Engineer: The target is elongation factor Ts from Bacteroidales, possibly one domain of it: MAIALADIKKLRDMTSAGMMDCKKALEEAEGDFKRAVEILREKGKSTLAKRGDNETTQGAVLSRVNGGKAILVCLGCETDFVAATPDFKTLAASIADTAIAEFPADLEALKAAKAADGYSLDENITNQAGKTGEKHVLAY
The starting minibinder: SDEAVERAAERLARFIAEGRAPVFVLESDPGWWMFRARGPSSDEALAAQFDLFEAILQARLDRGEPEPITPEELEREVLELVELVAEEERRRR

Predicted structure:
């Protein structure tokens, strides 16, 4: 059974769920909108239960492409308030810029890399976490 | 946002239809997402793909989804979405 983009958009409009979640729900429901809505509701309840602790469930994902290379980085934090701040966005961009420029071999090498300000990314992340009082994690 | 995901998918679908599909190789240990183009490609074509990757991953984070997604799973979902967009565009013609 084929799921059309129009059906995915319709479910998204009805539920405010993400496009990929709507696609998965419609696939599981075999095209039945009522069942897809129920699946999304149950997923939402399960997600909320798993997020009972104060983990880094917000943040910014950035990519960079240069010369046939690409990277994806994710700087996580606890709240959307911090994620929306210019300081957080600037830090995330600095991480992405450093990653594409240095192209380090692993995440630990990325964390140790120096940003344009001469501090390591790990130092800058720690400083931002201290300023905001929120846990920050460079997840990838 | 879901609007960003849809726009990025439409752009990538057009690149694929033009024969400009990006090809890449993941070059990292688990949990670090670093890629190199494997064949002829342009930064524009790669950017189209990575804009979609970024948009999908950001949308998941914005909703607070705790479960990780692998690069292989993300690529599969991206290709499926792009095909749906391409099918819709063919129907409009």
């Amino acid at each position: 059974m084929a799921i059309a983009l129009a059906d995915i958009k319709k479910l998204r409009d009805m539920t405010s769920a993400g496009m990929m979640d709507c696609k998965k729900a419609l696939e599981e429901a075999e095209g039945d909108f009522k069942r897809a809505v129920e699946i999304l509701r149950e997923k939402g309840k399960s997600t909320l239960a798993k997020r009972g602790d104060n983990e880094t469930t917000q943040g910014a994902v950035l990519s960079r492409v240069n010369g046939g290379k690409a990277i994806l980085v994710c700087l996580g934090c606890e709240t959307d308030f911090v994620a929306a701040t210019p300081d957080f966005k600037t830090l995330a961009a600095s991480i992405a810029d450093t990653a594409i420029a240095e192209f380090p071999a692993d995440l630990e090498a990325l964390k140790a890399a120096k940003a344009a300000d001469g501090y390591s990314l790990d130092e800058n992340i720690t400083n931002q976490a201290g300023k905001t009082g929120e846990k920050h994690v460079l997840a990838y | 946002s879901d609007e960003a995901v849809e726009r990025a998918a439409e752009r990538l679908a057009r690149f694929i239809a033009e024969g400009r599909a990006p090809v890449f190789v993941l070059e990292s240990d688990p949990g670090w997402w670093m890629f190199r183009a494997r064949g002829p490609s342009s930064d524009e074509a790669l950017a189209a793909q990575f804009d979609l990757f970024e948009a999908i991953l950001q949308a998941r984070l914005d909703r607070g989804e705790p479960e990780p997604i692998t690069p292989e799973e993300l690529e599969r979902e991206v290709l499926e979405l792009v095909e749906l967009v391409a099918e819709e565009e063919r129907r409009r013609r």
Where does the binder sit?

Analyst: It covers three neighbouring surfaces of the target. One is helical, from Leu5 to Lys23. One is a pair of strands, roughly Gln58 to Cys74. The third is formed by the Phe103 to Leu110 stretch and the C-terminal Tyr140. The binder's second helix lies along the strands, its third helix meets the helical patch, and its loop and strand around residues 32 to 37 reach the rest. Every structure and every effect on binding discussed here comes from computation, not from an experiment. All replacements are in the binder.

Engineer: Start in the middle of the second helix, with p.Phe50Met.

Analyst: Phe50 rests against the target's Val65, Ala70 and Leu72. The predicted effect is neutral, so the starting design remains the running best. Met50 keeps all three neighbours and adds Ser63. Probably one greasy side chain simply stands in for another.

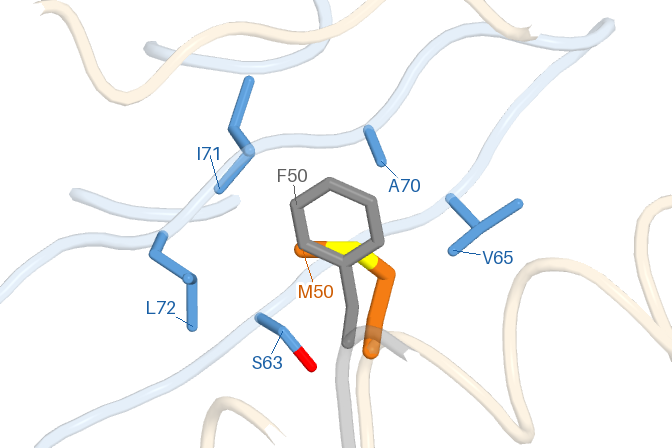
Close-up of p.Phe50Met, with the old side chain in gray, the new one in orange and the target's Ser63, Val65, Ala70, Ile71 and Leu72 in blue. Only one of the repeated predictions is pictured each time, with dashes for its possible hydrogen bonds; the text counts only contacts that most of the models share.

Engineer: Next, p.Glu77Asp on the third helix.

Analyst: Glu77 touches the target's Met20 and forms a salt bridge with its Lys24. The model sees neither gain nor loss, and the replacement is not carried forward. Asp77 keeps both contacts, which fits a swap that preserves the negative charge.

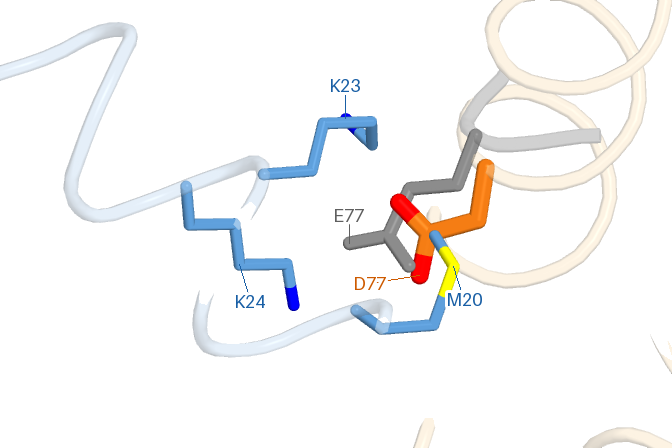
Close-up of p.Glu77Asp with the target's Met20, Lys23 and Lys24.

Engineer: What about p.Glu54Trp, back on the second helix?

Analyst: Glu54 lies against the target's Val61 and Leu62, and its side chain hydrogen-bonds to Ser63, including that residue's backbone. The variant brings a large predicted loss, and the running best stands. The model cannot settle on a placement for it, so there are no new contacts to read. A likely reason is that bulky, uncharged tryptophan cannot replace glutamate's polar bonds.

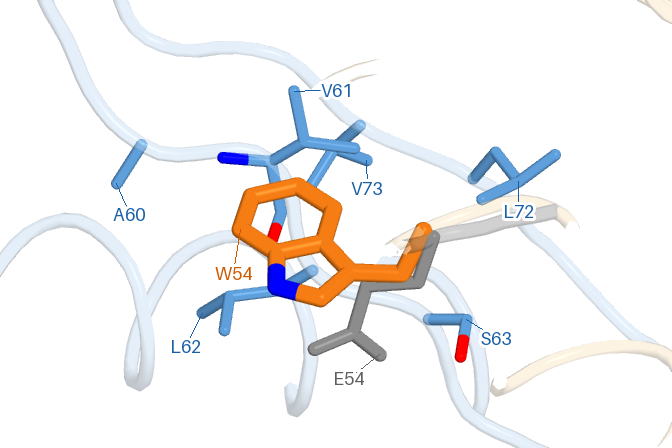
Close-up of p.Glu54Trp, laid onto the earlier design's pose, with the target's Ala60, Val61, Leu62, Ser63, Leu72 and Val73.

Engineer: Now three together: p.Asp29Glu, p.Glu54Asn and p.Leu57Trp.

Analyst: Asp29, in a loop, has no steady contact. Glu54 has the contacts just described, and Leu57, one turn along the same helix, sits against the target's Val61, Leu72 and Tyr140. The predicted effect is negative, and none of the three is kept. Glu29 only grazes Ala105. Asn54 holds on to Val61 but gives up Leu62 and Ser63, while Trp57 exchanges Tyr140 for Cys74. The shorter, neutral Asn54 may contribute, but the loss cannot be pinned on any one replacement.

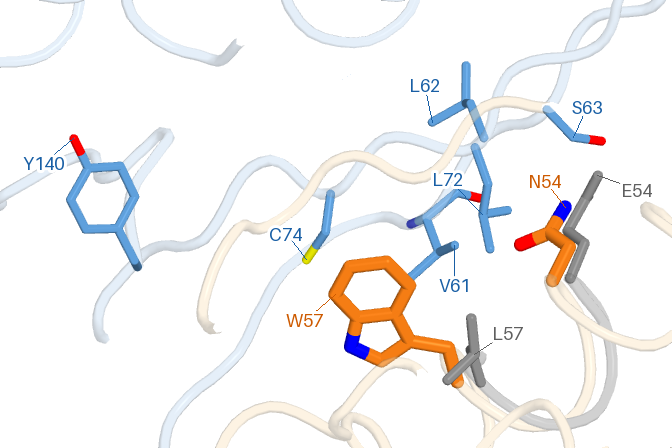
Close-up of p.Glu54Asn and p.Leu57Trp with the target's Val61, Leu62, Ser63, Leu72, Cys74 and Tyr140.

Engineer: On the first helix, p.Asp2Ser?

Analyst: Asp2 lies against the target's Arg12, Gly18 and Met19, and its side chain bonds to the backbone of Met19. The predicted effect is neutral, so Asp2 stays. Ser2 keeps Arg12 and bonds to the backbone of Ala17 instead, while the whole pose shifts a little. Serine is also polar, which may be enough at this edge.

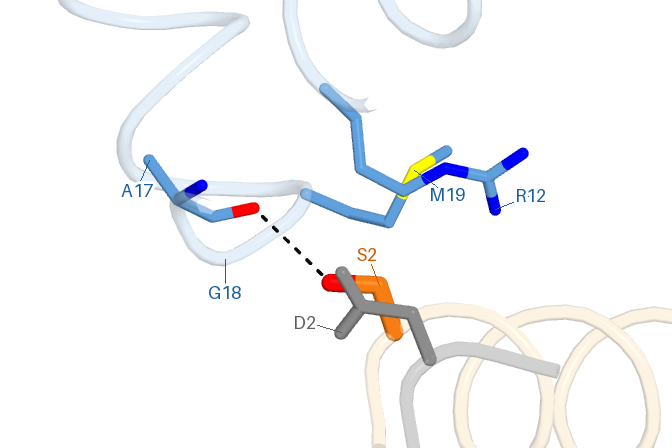
Close-up of p.Asp2Ser with the target's Arg12, Ala17, Gly18 and Met19.

Engineer: Back to position 77, this time p.Glu77Gln.

Analyst: Here the salt bridge to the target's Lys24 is at stake, along with the contact to Met20. Again the prediction barely moves, and the running best is unchanged. Gln77 still touches Met20 but, being neutral, has no salt bridge. That bridge therefore seems to add little.

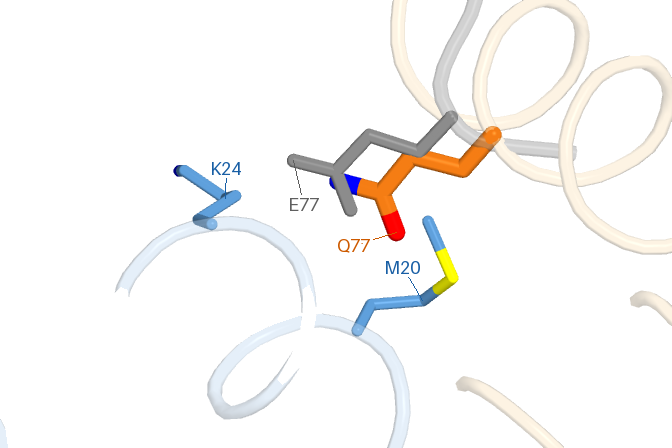
Close-up of p.Glu77Gln with the target's Met20 and Lys24.

Engineer: And p.Phe50Val, a smaller greasy residue than methionine?

Analyst: Phe50 still has Val65, Ala70 and Leu72 of the target as neighbours. No predicted change, and Phe50 is retained. Val50 reaches only Val65, yet the design holds its rank, perhaps because the side chain is still nonpolar.

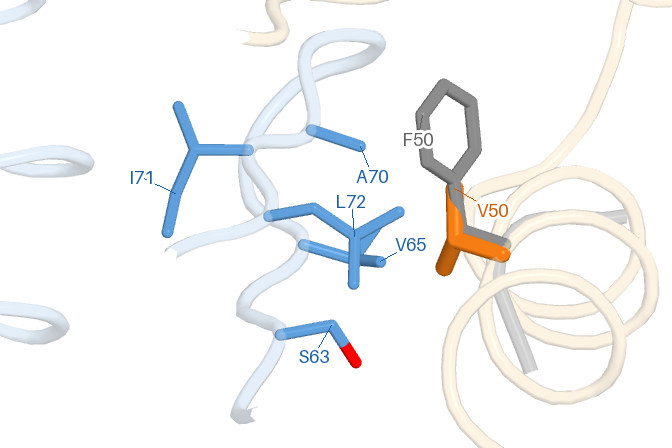
Close-up of p.Phe50Val with the target's Ser63, Val65, Ala70, Ile71 and Leu72.

Engineer: Near the start of that helix, p.Asp43His.

Analyst: Asp43 sits beside the target's Val65 and Asn66, and its side chain bonds to the backbone of Gly67 and Gly68. The predicted loss is large, and the replacement is dropped. The model finds no reliable placement for the variant. Histidine lacks aspartate's carboxylate, which probably matters for holding that glycine turn.

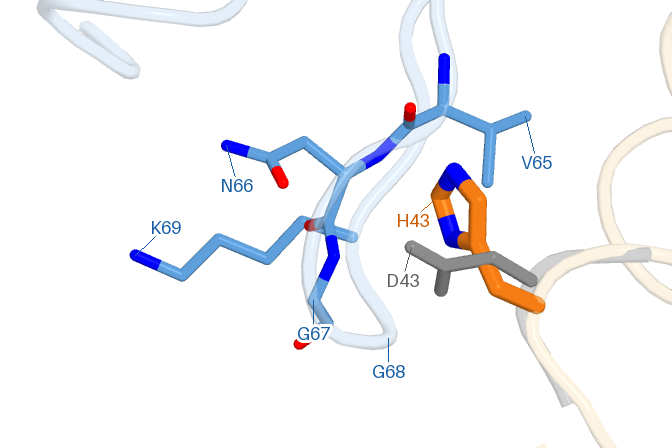
Close-up of p.Asp43His, laid onto the earlier design's pose, with the target's Val65, Asn66, Gly67, Gly68 and Lys69.

Engineer: Another set of three: p.Trp33Arg, p.Gln49His and p.Pro66Ile.

Analyst: Trp33, in a loop, lies against the target's Leu72 and Tyr140 and pairs with Leu72 backbone to backbone. Gln49, on the second helix, has no steady contact, and Pro66, in the loop after that helix, touches Lys50. This variant shows a predicted gain, so all three replacements enter the running best. Arg33 now meets Ala139 and Tyr140, with its side chain bonding to the backbone of Tyr140. Ile66 moves to Thr57, and His49 still touches nothing steadily. The pose shifts too, so the gain belongs to the set, and no single member can claim it.

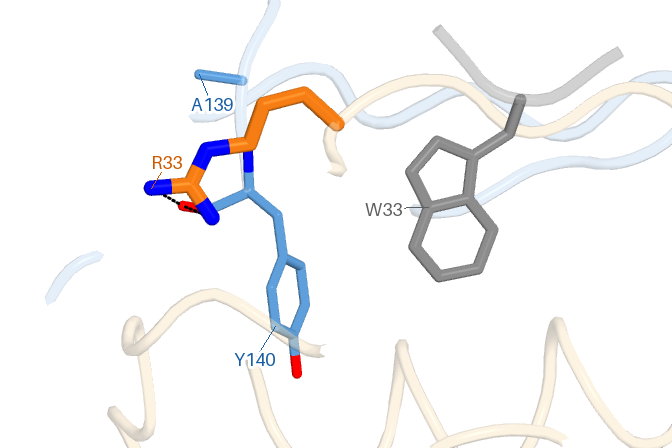
Close-up of p.Trp33Arg, with the old binder laid onto the new pose, and the target's Ala139 and Tyr140.

Engineer: On that new running best, p.Val85Glu in the third helix?

Analyst: Val85 only grazes the target's Leu5. The predicted effect is negative, and Val85 stays. Glu85 grazes the same leucine, while a few contacts around the binder's Gln58, Arg60 and Arg63 disappear. A charge beside a greasy leucine is a plausible cause.

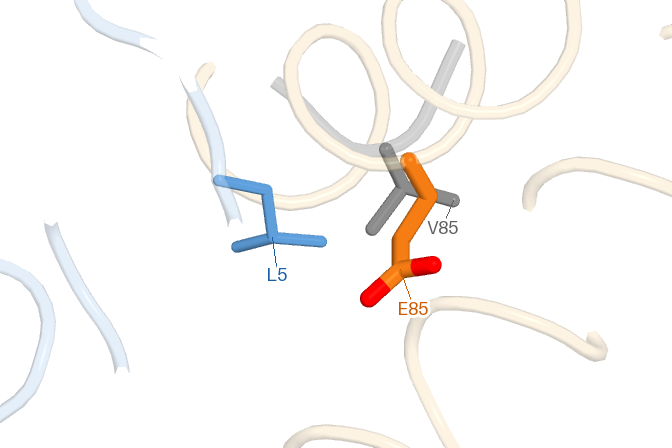
Close-up of p.Val85Glu with the target's Leu5.

Engineer: Then p.Arg60Leu, on the second helix.

Analyst: In the running best, Arg60 lies against the target's Tyr140 and hydrogen-bonds to it. The variant suffers a large predicted loss and is set aside. Its placement is too uncertain to read contacts from. Leucine's side chain cannot form that hydrogen bond, which may be part of the reason.

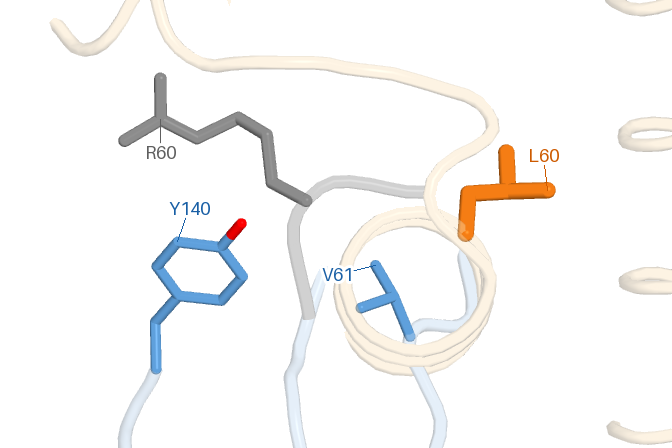
Close-up of p.Arg60Leu, laid onto the earlier design's pose, with the target's Val61 and Tyr140.

Engineer: Next, p.Leu84Met on the third helix.

Analyst: Leu84 rests against the target's Leu5 and Ile8. The predicted effect is neutral, and leucine is kept. Met84 stays on Ile8 and swaps Leu5 for Lys23. Both side chains are nonpolar and similar in size, which probably explains the tie.

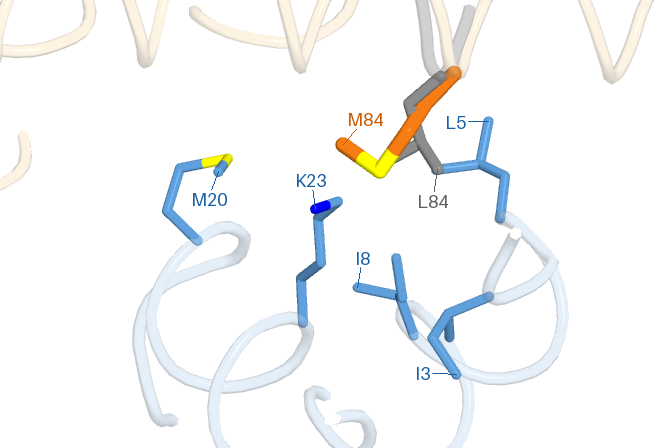
Close-up of p.Leu84Met with the target's Ile3, Leu5, Ile8, Met20 and Lys23.

Engineer: And p.Ala17Glu, on the first helix?

Analyst: The binder's Ala17 has no steady contact with the target. The variant gives a predicted gain, so Glu17 joins the running best. Glu17 touches nothing on the target either, and some contacts elsewhere, including Arg60 with Tyr140, are even lost. The contacts do not explain this improvement.

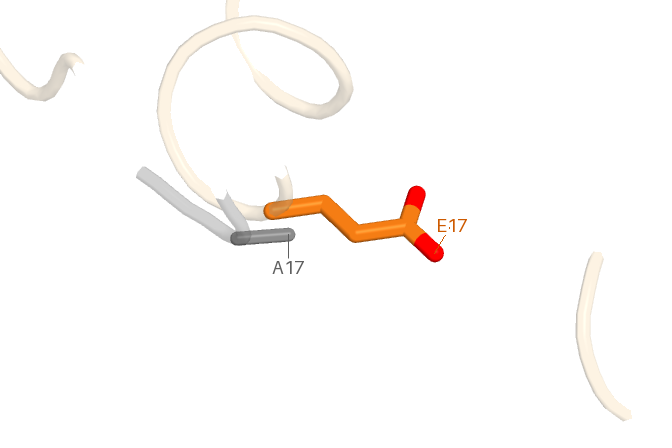
Close-up of p.Ala17Glu, with no target residue near enough to be drawn.

Engineer: Position 84 again, now p.Leu84Gln.

Analyst: Leu84 currently sits against the target's Ile8 and Lys23. There is a predicted loss, and the running best keeps its leucine. Gln84 makes no steady contact, and the binder's Asp2 also lets go of Arg12 and Met19. A polar amide is likely a poor partner for Ile8, where methionine is accepted.

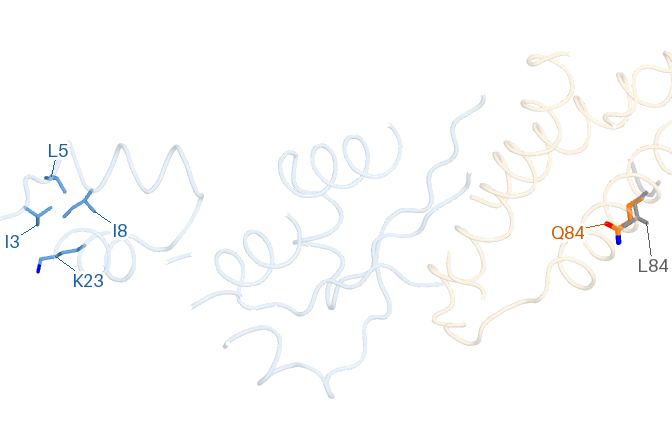
Close-up of p.Leu84Gln with the target's Ile3, Leu5, Ile8 and Lys23.

Engineer: What does p.Phe50Glu do?

Analyst: Phe50 now lies among the target's Ser63, Ala70, Ile71 and Leu72. The predicted effect is strongly negative, and Phe50 remains. No dependable pose emerges. Methionine and valine are both tolerated here, so the likely problem is a charge placed in a greasy pocket.

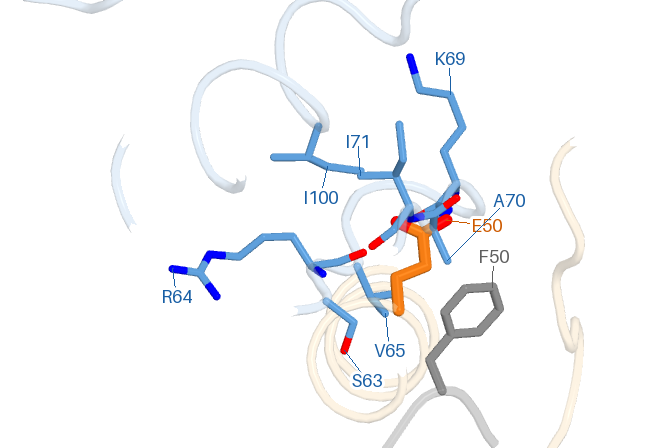
Close-up of p.Phe50Glu, laid onto the earlier design's pose, with the target's Ser63, Arg64, Val65, Lys69, Ala70, Ile71 and Ile100.

Engineer: On the binder's strand, p.Arg36Lys.

Analyst: Arg36 spans the target's Ile71, Phe103, Pro104 and Ala105, and its side chain bonds to the backbone of Phe103 and Pro104. The variant shows a predicted loss, so arginine is kept. Lys36 holds Ile71, Phe103 and only the bond to Pro104. The charge is the same, but lysine has fewer groups for hydrogen bonding, which may account for the drop.

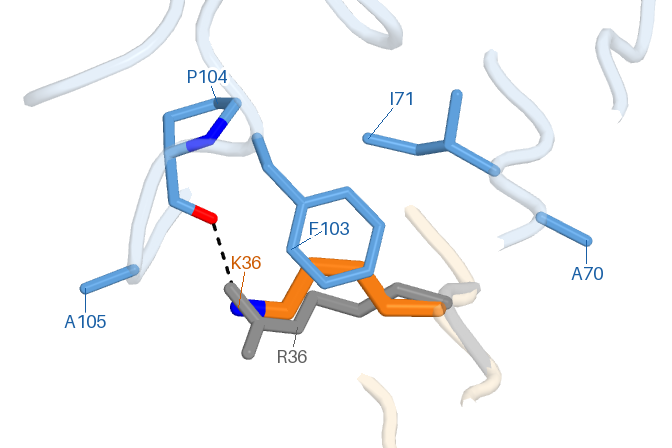
Close-up of p.Arg36Lys with the target's Ala70, Ile71, Phe103, Pro104 and Ala105.

Engineer: Two residues earlier, p.Met34Arg?

Analyst: Met34, in the loop, touches the target's Ile71, Pro104, Asp106 and Leu110. Neither gain nor loss is predicted, and methionine stays. Arg34 takes up Phe103 and Ala105 and bonds to the backbone of Phe103, but Arg36 loses its own bond there. The new contacts may simply offset the lost ones.

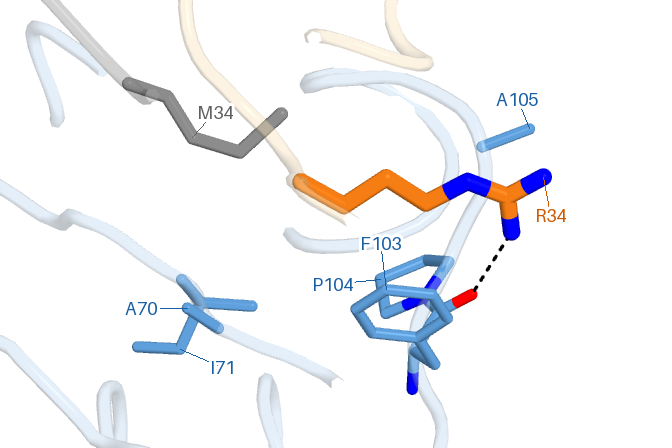
Close-up of p.Met34Arg, with the old binder laid onto the new pose, and the target's Ala70, Ile71, Phe103, Pro104 and Ala105.

Engineer: In the same loop, p.Trp32His.

Analyst: Trp32 touched much of the target in the starting design, but in the running best it has no steady contact. The predicted effect is positive, and His32 is carried forward. His32 itself only brushes Tyr140, while Asp29 gains Asp106, Arg33 gains Leu107 and Ile69 gains Tyr140. Perhaps a smaller, more polar ring suits this spot better than an idle tryptophan.

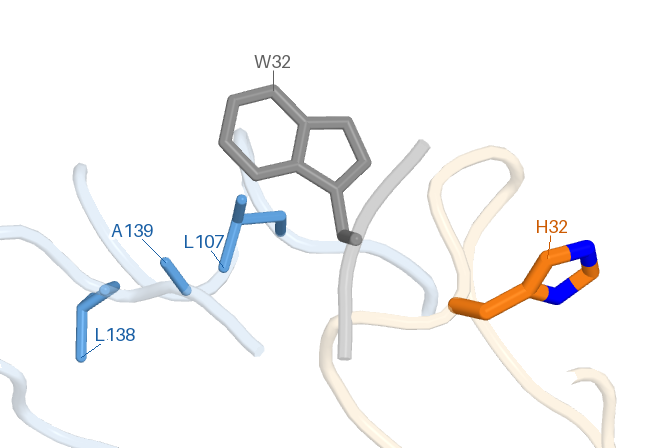
Close-up of p.Trp32His with the target's Leu107, Leu138 and Ala139.

Engineer: And p.Arg36Ile, p.Gln58Trp and p.Glu88Met together?

Analyst: Arg36 has the contacts already described. Gln58, on the second helix, touches the target's Val61 and bonds through its side chain to the backbone of Gly59 and Val61. Glu88, on the third helix, rests on Leu5. The set produces a large predicted loss, and none of it is kept. The pose is unreliable for all three. Isoleucine and tryptophan both give up polar bonding, a possible cause, but the replacements are not separated.

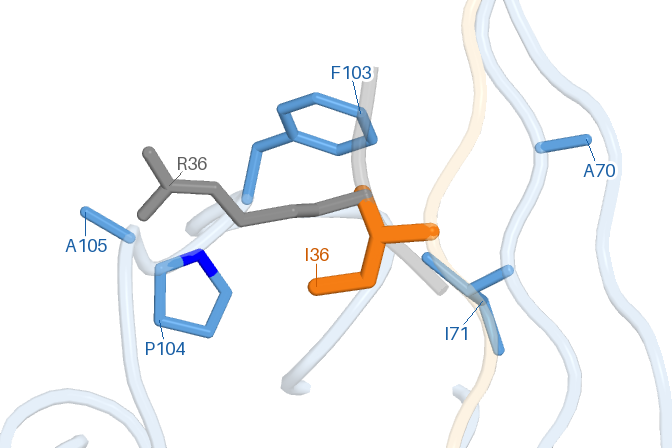
Close-up of p.Arg36Ile with the target's Ala70, Ile71, Phe103, Pro104 and Ala105.

Engineer: Which design comes out on top overall?

Analyst: The one carrying p.Ala17Glu, p.Trp32His, p.Trp33Arg, p.Gln49His and p.Pro66Ile. Its predicted gain over the starting design is large, and its modelled interface is confident. Whether it binds in reality is unknown. Its sequence: SDEAVERAAERLARFIEEGRAPVFVLESDPGHRMFRARGPSSDEALAAHFDLFEAILQARLDRGEIEPITPEELEREVLELVELVAEEERRRR

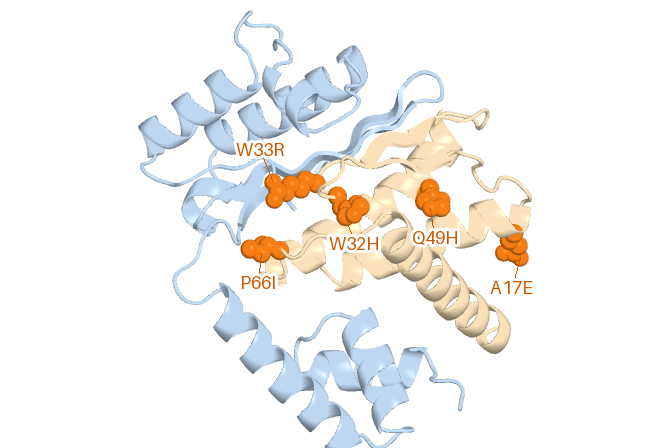
The whole final complex, with the target in pale blue, the binder in pale orange and the side chains that differ from the start as orange spheres.

Engineer: So what does this target want from a binder?

Analyst: The predictions favor a nonpolar residue at position 50, against the target's strands: phenylalanine, methionine and valine rank alike, while glutamate fails badly. They favor Asp43 for the backbone of Gly67 and Gly68, and Glu54 for Ser63. Tryptophan at 54 is clearly disfavored, whereas asparagine was only tried in company.

Arg36 looks valuable beside Phe103 and Pro104, since even lysine costs something; isoleucine there is untested alone. Arg60, near Tyr140, should not become leucine. Against the helical patch, position 84 favors leucine or methionine over glutamine, and position 85 is better without a negative charge.

Positions 2, 34 and 77 tolerate the changes tried, so they offer freedom rather than leverage. Glu17 and His32 each help alone, though the contacts account poorly for Glu17. Arg33, His49 and Ile66 help as a set, with their shares unknown. Overall, the predictions favor greasy side chains against greasy patches, polar ones that reach exposed backbone, and no charge or bulk forced in where those contacts already work.